The target is the chi subunit of DNA polymerase III, part of the DNA replication machinery of Gammaproteobacteria. The site lies along a helix and the loops and short strand that follow it, and the binder is a helical miniprotein of 75 residues.

Target sequence: MTQVDFYVLPETTSEARWLFACRLIEKVQRMGMDILVAVDNPEQAREFDELLWTFKPESFIPHQLLDIQQPAPVQITYNQESGNHQGLLLNLSSGIPPYFDRFARLSEIVIQEEKALKTSRERFSFYKGRGYPIETRKL

Starting binder: QALSRSEREARRAATREQVLALLESEEYREQARSKDAETRAAVRRAFKEEIIEQGGDREDIRVLPRTLREYWASQ

Every structure and outcome here is a computed prediction, and none comes from an assay. Each variant mutates the baseline, meaning the best binder so far, which at first is the starting design.

Does R to Q at position 58 improve predicted binding? Yes, it does. The starting design has no reliable pose, whereas the variant settles onto the target. The new glutamine, in the binder's helix 4, hydrogen-bonds to the backbone of target T54 and rests against P57. A shorter, neutral side chain may suit this spot, and Q58 enters the baseline.

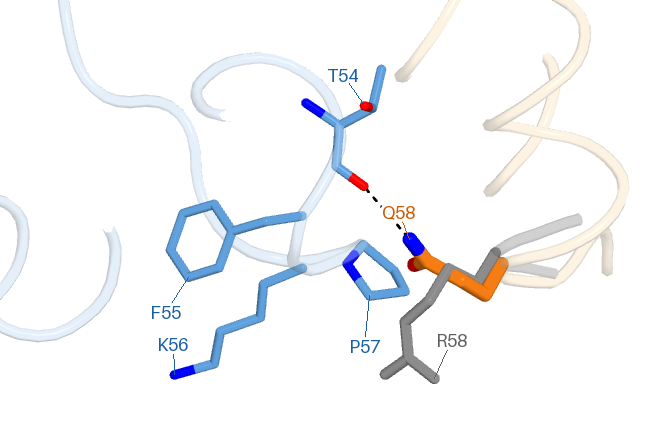
R to Q at position 58 beside target T54 and P57, with the old side chain gray, the new one orange and target residues blue. Only one of the repeated predictions is pictured each time, with dashes for its possible hydrogen bonds; the description keeps to bonds found in a majority of the models.

How do E to I at position 49 and I to Y at position 52 affect the modelled complex? They destabilise it severely, leaving no dependable pose. In the baseline, both helix 3 residues lie against target F60, and the isoleucine also meets P57. Tyrosine may be too large here, though the mutations are not tested separately.

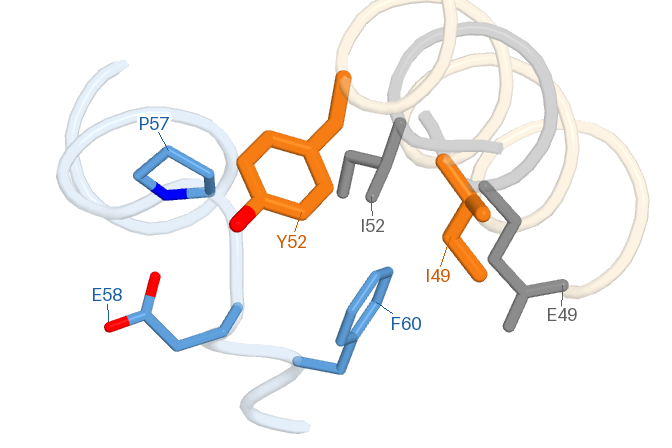
E to I at 49 and I to Y at 52, overlaid on the earlier pose near target P57 and F60.

Is a variant with R to F at position 44, L to Y at position 64 and P to Y at position 65 an improvement? No, it is a large predicted step backward, with no clear placement. All three original residues touch target W53, and binder R44 also forms a salt bridge with D49 and a hydrogen bond with H63. Phenylalanine can make neither bond, and the added rings may crowd the tryptophan.

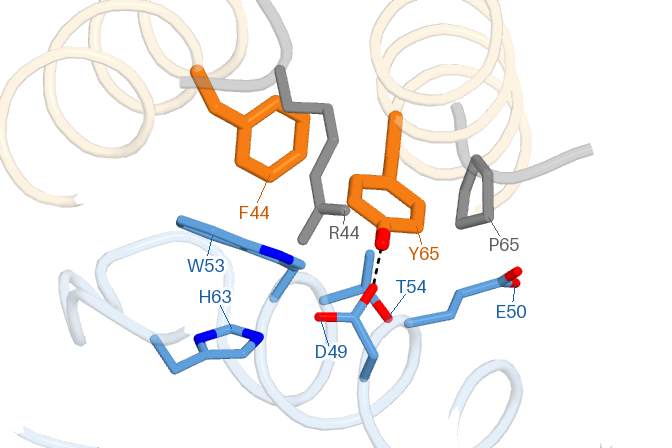
R to F at 44 and P to Y at 65 near target D49, W53 and H63.

Which is predicted to bind more strongly, the baseline or L to W at position 64? The baseline, by far. Its leucine in helix 4 sits against target W53, and this mutation alone makes the pose uncertain. The much larger indole ring probably lacks room.

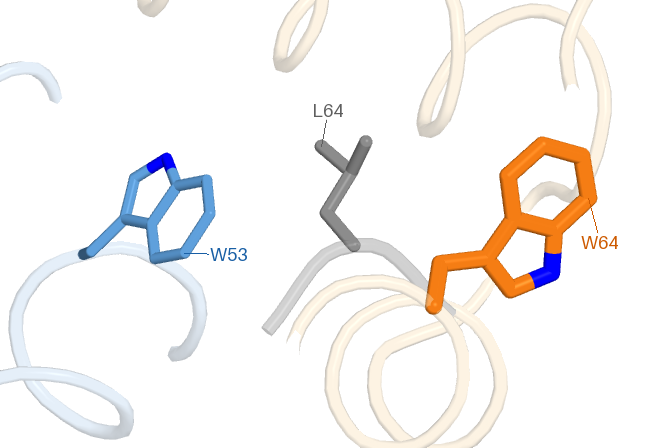
L to W at 64, overlaid on the earlier pose beside target W53.

Do Q to R at position 58 and P to I at position 65 improve predicted binding? No, this is a regression, although a pose survives. The arginine keeps the hydrogen bond to target T54 but leans on F55 instead of P57. The isoleucine touches only W53, where proline also reached E50 and T54. Binder R66 gains a salt bridge with target E50, while binder R44 loses its bridge with D49. Undoing the earlier gain at 58 plausibly contributes, so Q58 stays.

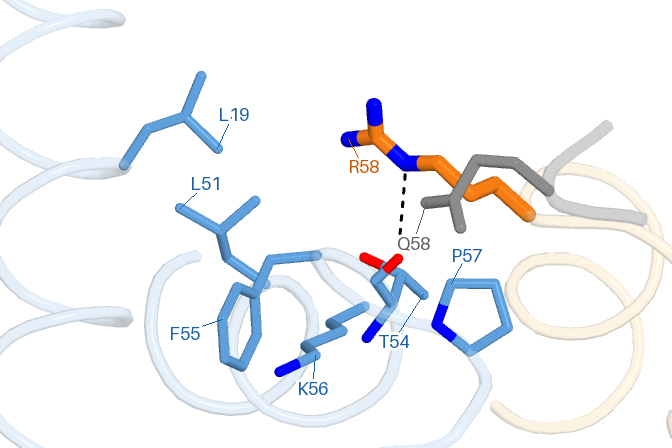
Q to R at 58 near target T54, F55 and P57.

What do A to L at position 37 and K to R at position 48 do to the computed bound state? They greatly destabilise it, and the placement becomes unreliable. The alanine touches target I68. Binder K48, in helix 3, lies against target P57 and F60 and hydrogen-bonds to the backbone of W53, K56, P57 and S59. Arginine keeps the charge, but its broad, flat tip may not fit where lysine's compact one does. The leucine could also be responsible.

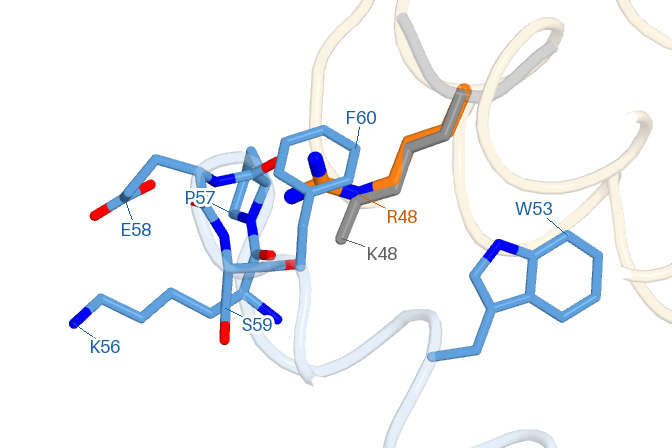
K to R at 48, overlaid on the earlier pose among target W53, K56, P57 and S59.

Is I to M at position 52 with P to H at position 65 better than the baseline? No, it is predicted to be much worse, with no firm pose. The isoleucine covers target P57 and F60, while the proline nestles against E50, W53 and T54. A longer chain and a polar ring may fit these close contacts poorly.

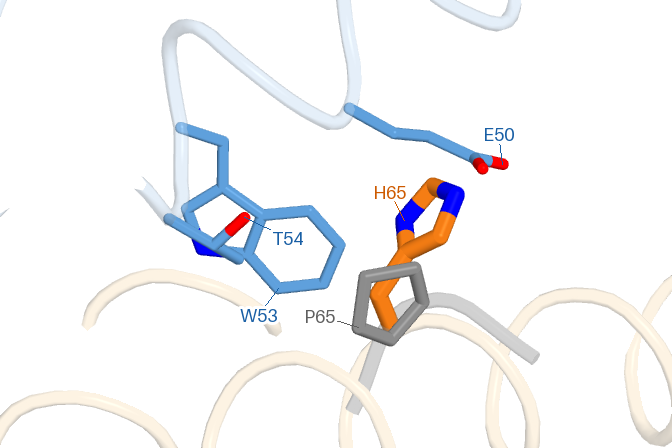
P to H at 65, overlaid on the earlier pose near target E50, W53 and T54.

How does a variant with I to K at position 52, P to V at position 65 and R to Q at position 69 rank? The baseline is expected to bind far more strongly, and the variant cannot be placed reliably. Lysine brings charge to the nonpolar patch at target P57 and F60, and valine replaces the proline beside W53. Glutamine removes a like-charge pairing with target R46 but also gives up a salt bridge with E50. Any of these could matter.

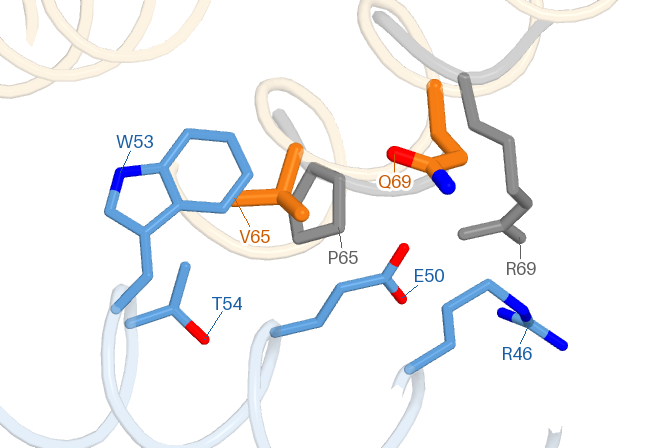
P to V at 65 and R to Q at 69, overlaid on the earlier pose near target R46, E50 and W53.

Do R to H at position 44 and P to Q at position 65 improve binding? No, the prediction is a steep regression without a settled pose. Both positions flank target W53. Histidine is shorter than arginine and mostly neutral, so it is unlikely to preserve the bridge to D49, and glutamine puts a polar group where proline packed.

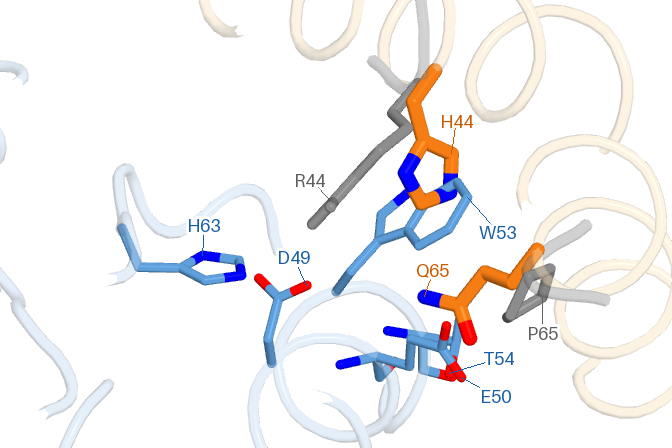
R to H at 44 and P to Q at 65 near target D49, W53 and H63.

What is the impact of I to L at position 61 and P to I at position 65? The modelled complex is strongly destabilised and its pose is in doubt. Binder I61, in helix 4, rests on target T54 and P57, next to the proline's contacts. Both replacements are nonpolar, which suggests a problem of shape.

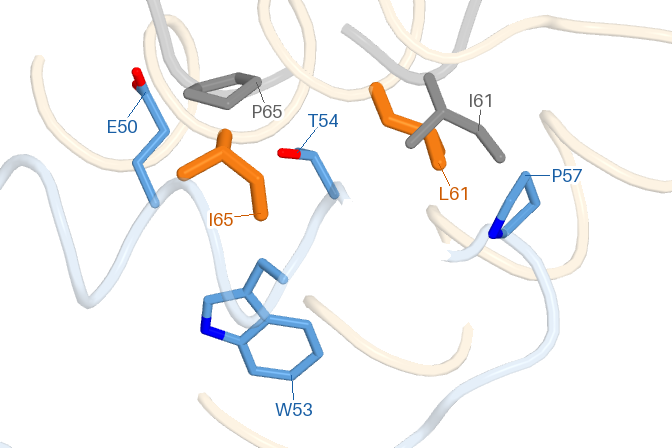
I to L at 61 and P to I at 65 near target W53, T54 and P57.

Is a variant with R to M at position 45, Q to F at position 58 and I to Y at position 61 a step forward? No, it is a long step back in predicted binding, with no trustworthy pose. The arginine lies on target F60, and the other two residues sit by T54 and P57. Phenylalanine cannot supply glutamine's side-chain hydrogen bond, and both rings may be too bulky.

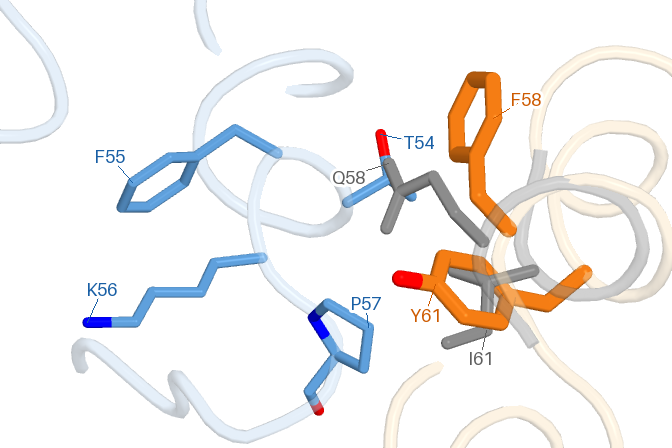
Q to F at 58 and I to Y at 61, overlaid on the earlier pose near target T54 and P57.

Which should bind more strongly, the baseline or P to W at position 65? The baseline, by a wide predicted margin, and the variant has no clear pose. Proline fits against target E50, W53 and T54, and this single mutation suggests that the space cannot take a large ring.

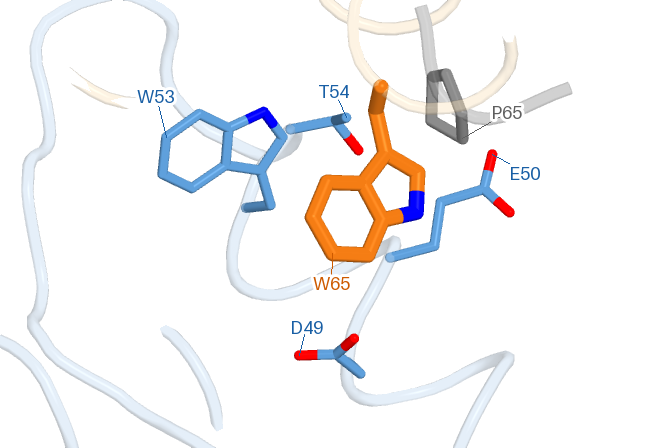
P to W at 65 near target E50, W53 and T54.

Do I to V at position 61 and P to I at position 65 improve predicted binding? Yes. Valine keeps the contact with target T54 and releases P57, while isoleucine takes over proline's contacts with E50, W53 and T54. Binder R45 and K48 now lean on W53, although binder L64 leaves it and the bridge from binder R44 to target D49 disappears. This variant differs from the earlier L61 and I65 pair only at 61, so the smaller valine is favored over leucine there. Both mutations join the baseline.

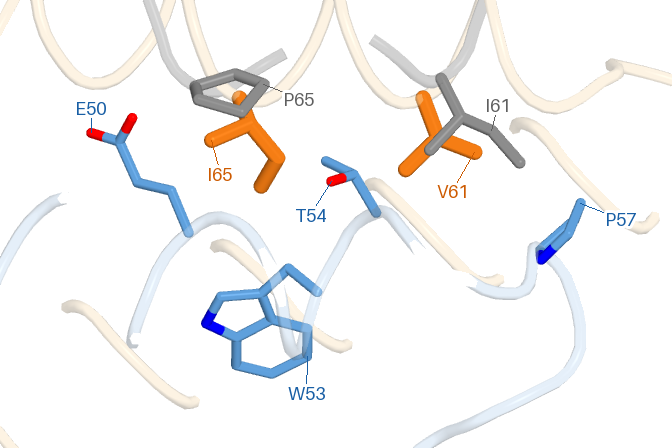
I to V at 61 and P to I at 65 near target E50, W53 and T54.

How does R to M at position 45 affect the computed bound state? It is heavily destabilised, and the pose is no longer reliable. The arginine in helix 3 spans target W53 and F60. Methionine seems a reasonable partner for those rings, so the contacts do not explain the loss.

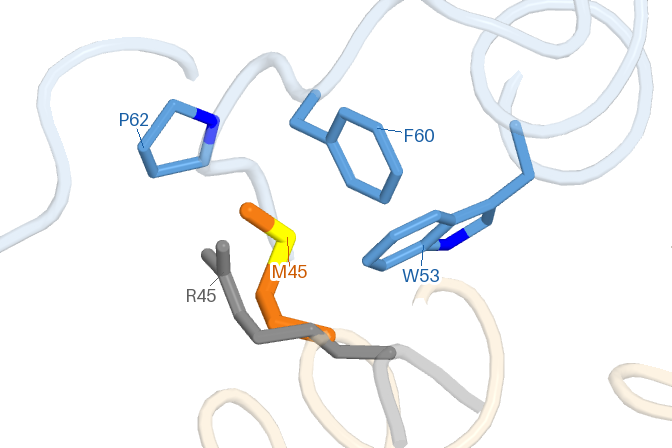
R to M at 45 beside target W53 and F60.

Is E to A at position 49 with I to V at position 52 better than the baseline? Yes, it is a predicted improvement. Alanine still touches target F60 and valine still touches P57, while binder K48 loses its hydrogen bond to the P57 backbone. No new contact explains the gain, but smaller side chains, or less charge beside F60, may ease the fit. Both mutations are kept.

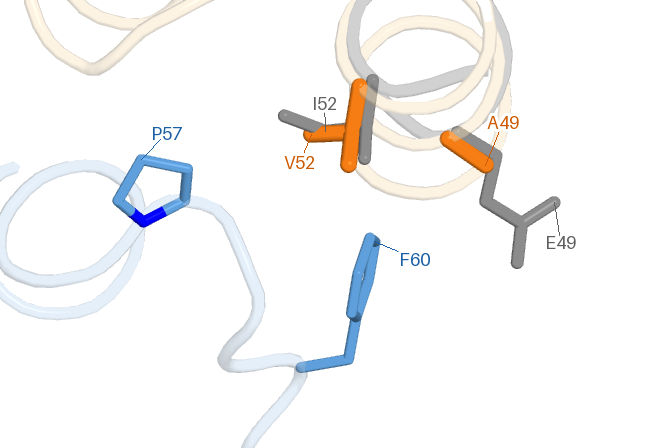
E to A at 49 and I to V at 52 near target P57 and F60.

How does A to M at position 41 with R to Y at position 44 rank? The baseline appears far stronger in the prediction, and the variant has no secure pose. In helix 3, the alanine only grazes target W53, while the arginine packs against it. Every variant replacing R44 has fared badly, though always alongside other mutations.

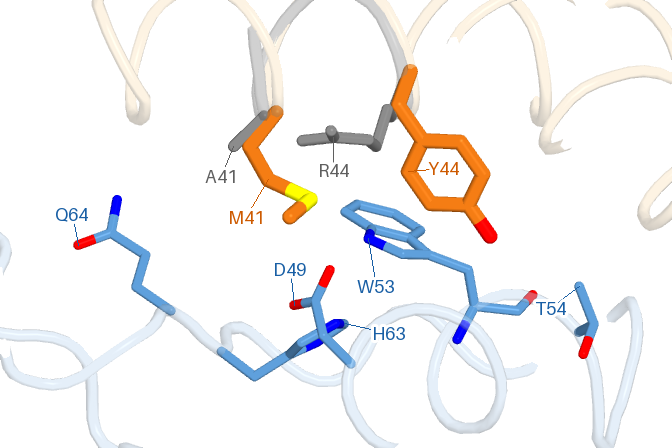
A to M at 41 and R to Y at 44, overlaid on the earlier pose near target W53 and H63.

Do E to L at position 38, A to M at position 41 and R to M at position 45 improve predicted binding? Yes, and all three are retained. Leucine keeps the contact with target Q70. Binder M41 reaches well beyond alanine to meet target W53, P62, H63 and A72, and binder M45 lies across W53 and F60. Binder I65 loses touch with E50 and T54. Filling the space at 41 plausibly helps, but no variant isolates it. Since M45 alone hurt an earlier baseline, its effect seems to depend on its neighbors.

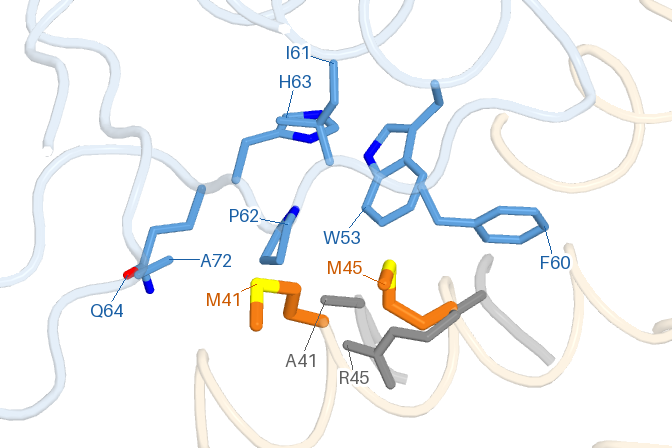
A to M at 41 and R to M at 45 near target W53, F60, P62, H63 and A72.

This last variant is the best overall, with a confident modelled interface and far better predicted binding than the starting design.

Final binder: QALSRSEREARRAATREQVLALLESEEYREQARSKDALTRMAVRMAFKAEIVEQGGDQEDVRVLIRTLREYWASQ

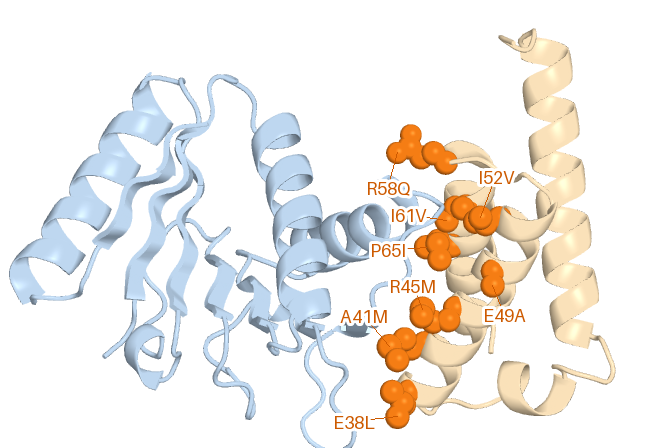
The final complex, with the target pale blue, the binder pale orange and side chains that differ from the start as orange spheres.

The predictions favor a binder that surrounds target W53 and F60 with nonrigid or compact side chains. Methionines at binder positions 41 and 45, the long stem of R44 and isoleucine at 65 cover W53. Small nonpolar residues suit 49 and 52, facing F60 and P57, and 61, facing T54. The favored polar anchors are binder K48 and Q58, which hydrogen-bond to the target backbone, and R66 and R69, which pair with target E50. The predictions argue against tryptophan at 64 or 65 and, less directly, against rings at 44, 52, 58 and 61. Even conservative swaps call for caution, since variants with R48 or L61 lose their modelled pose.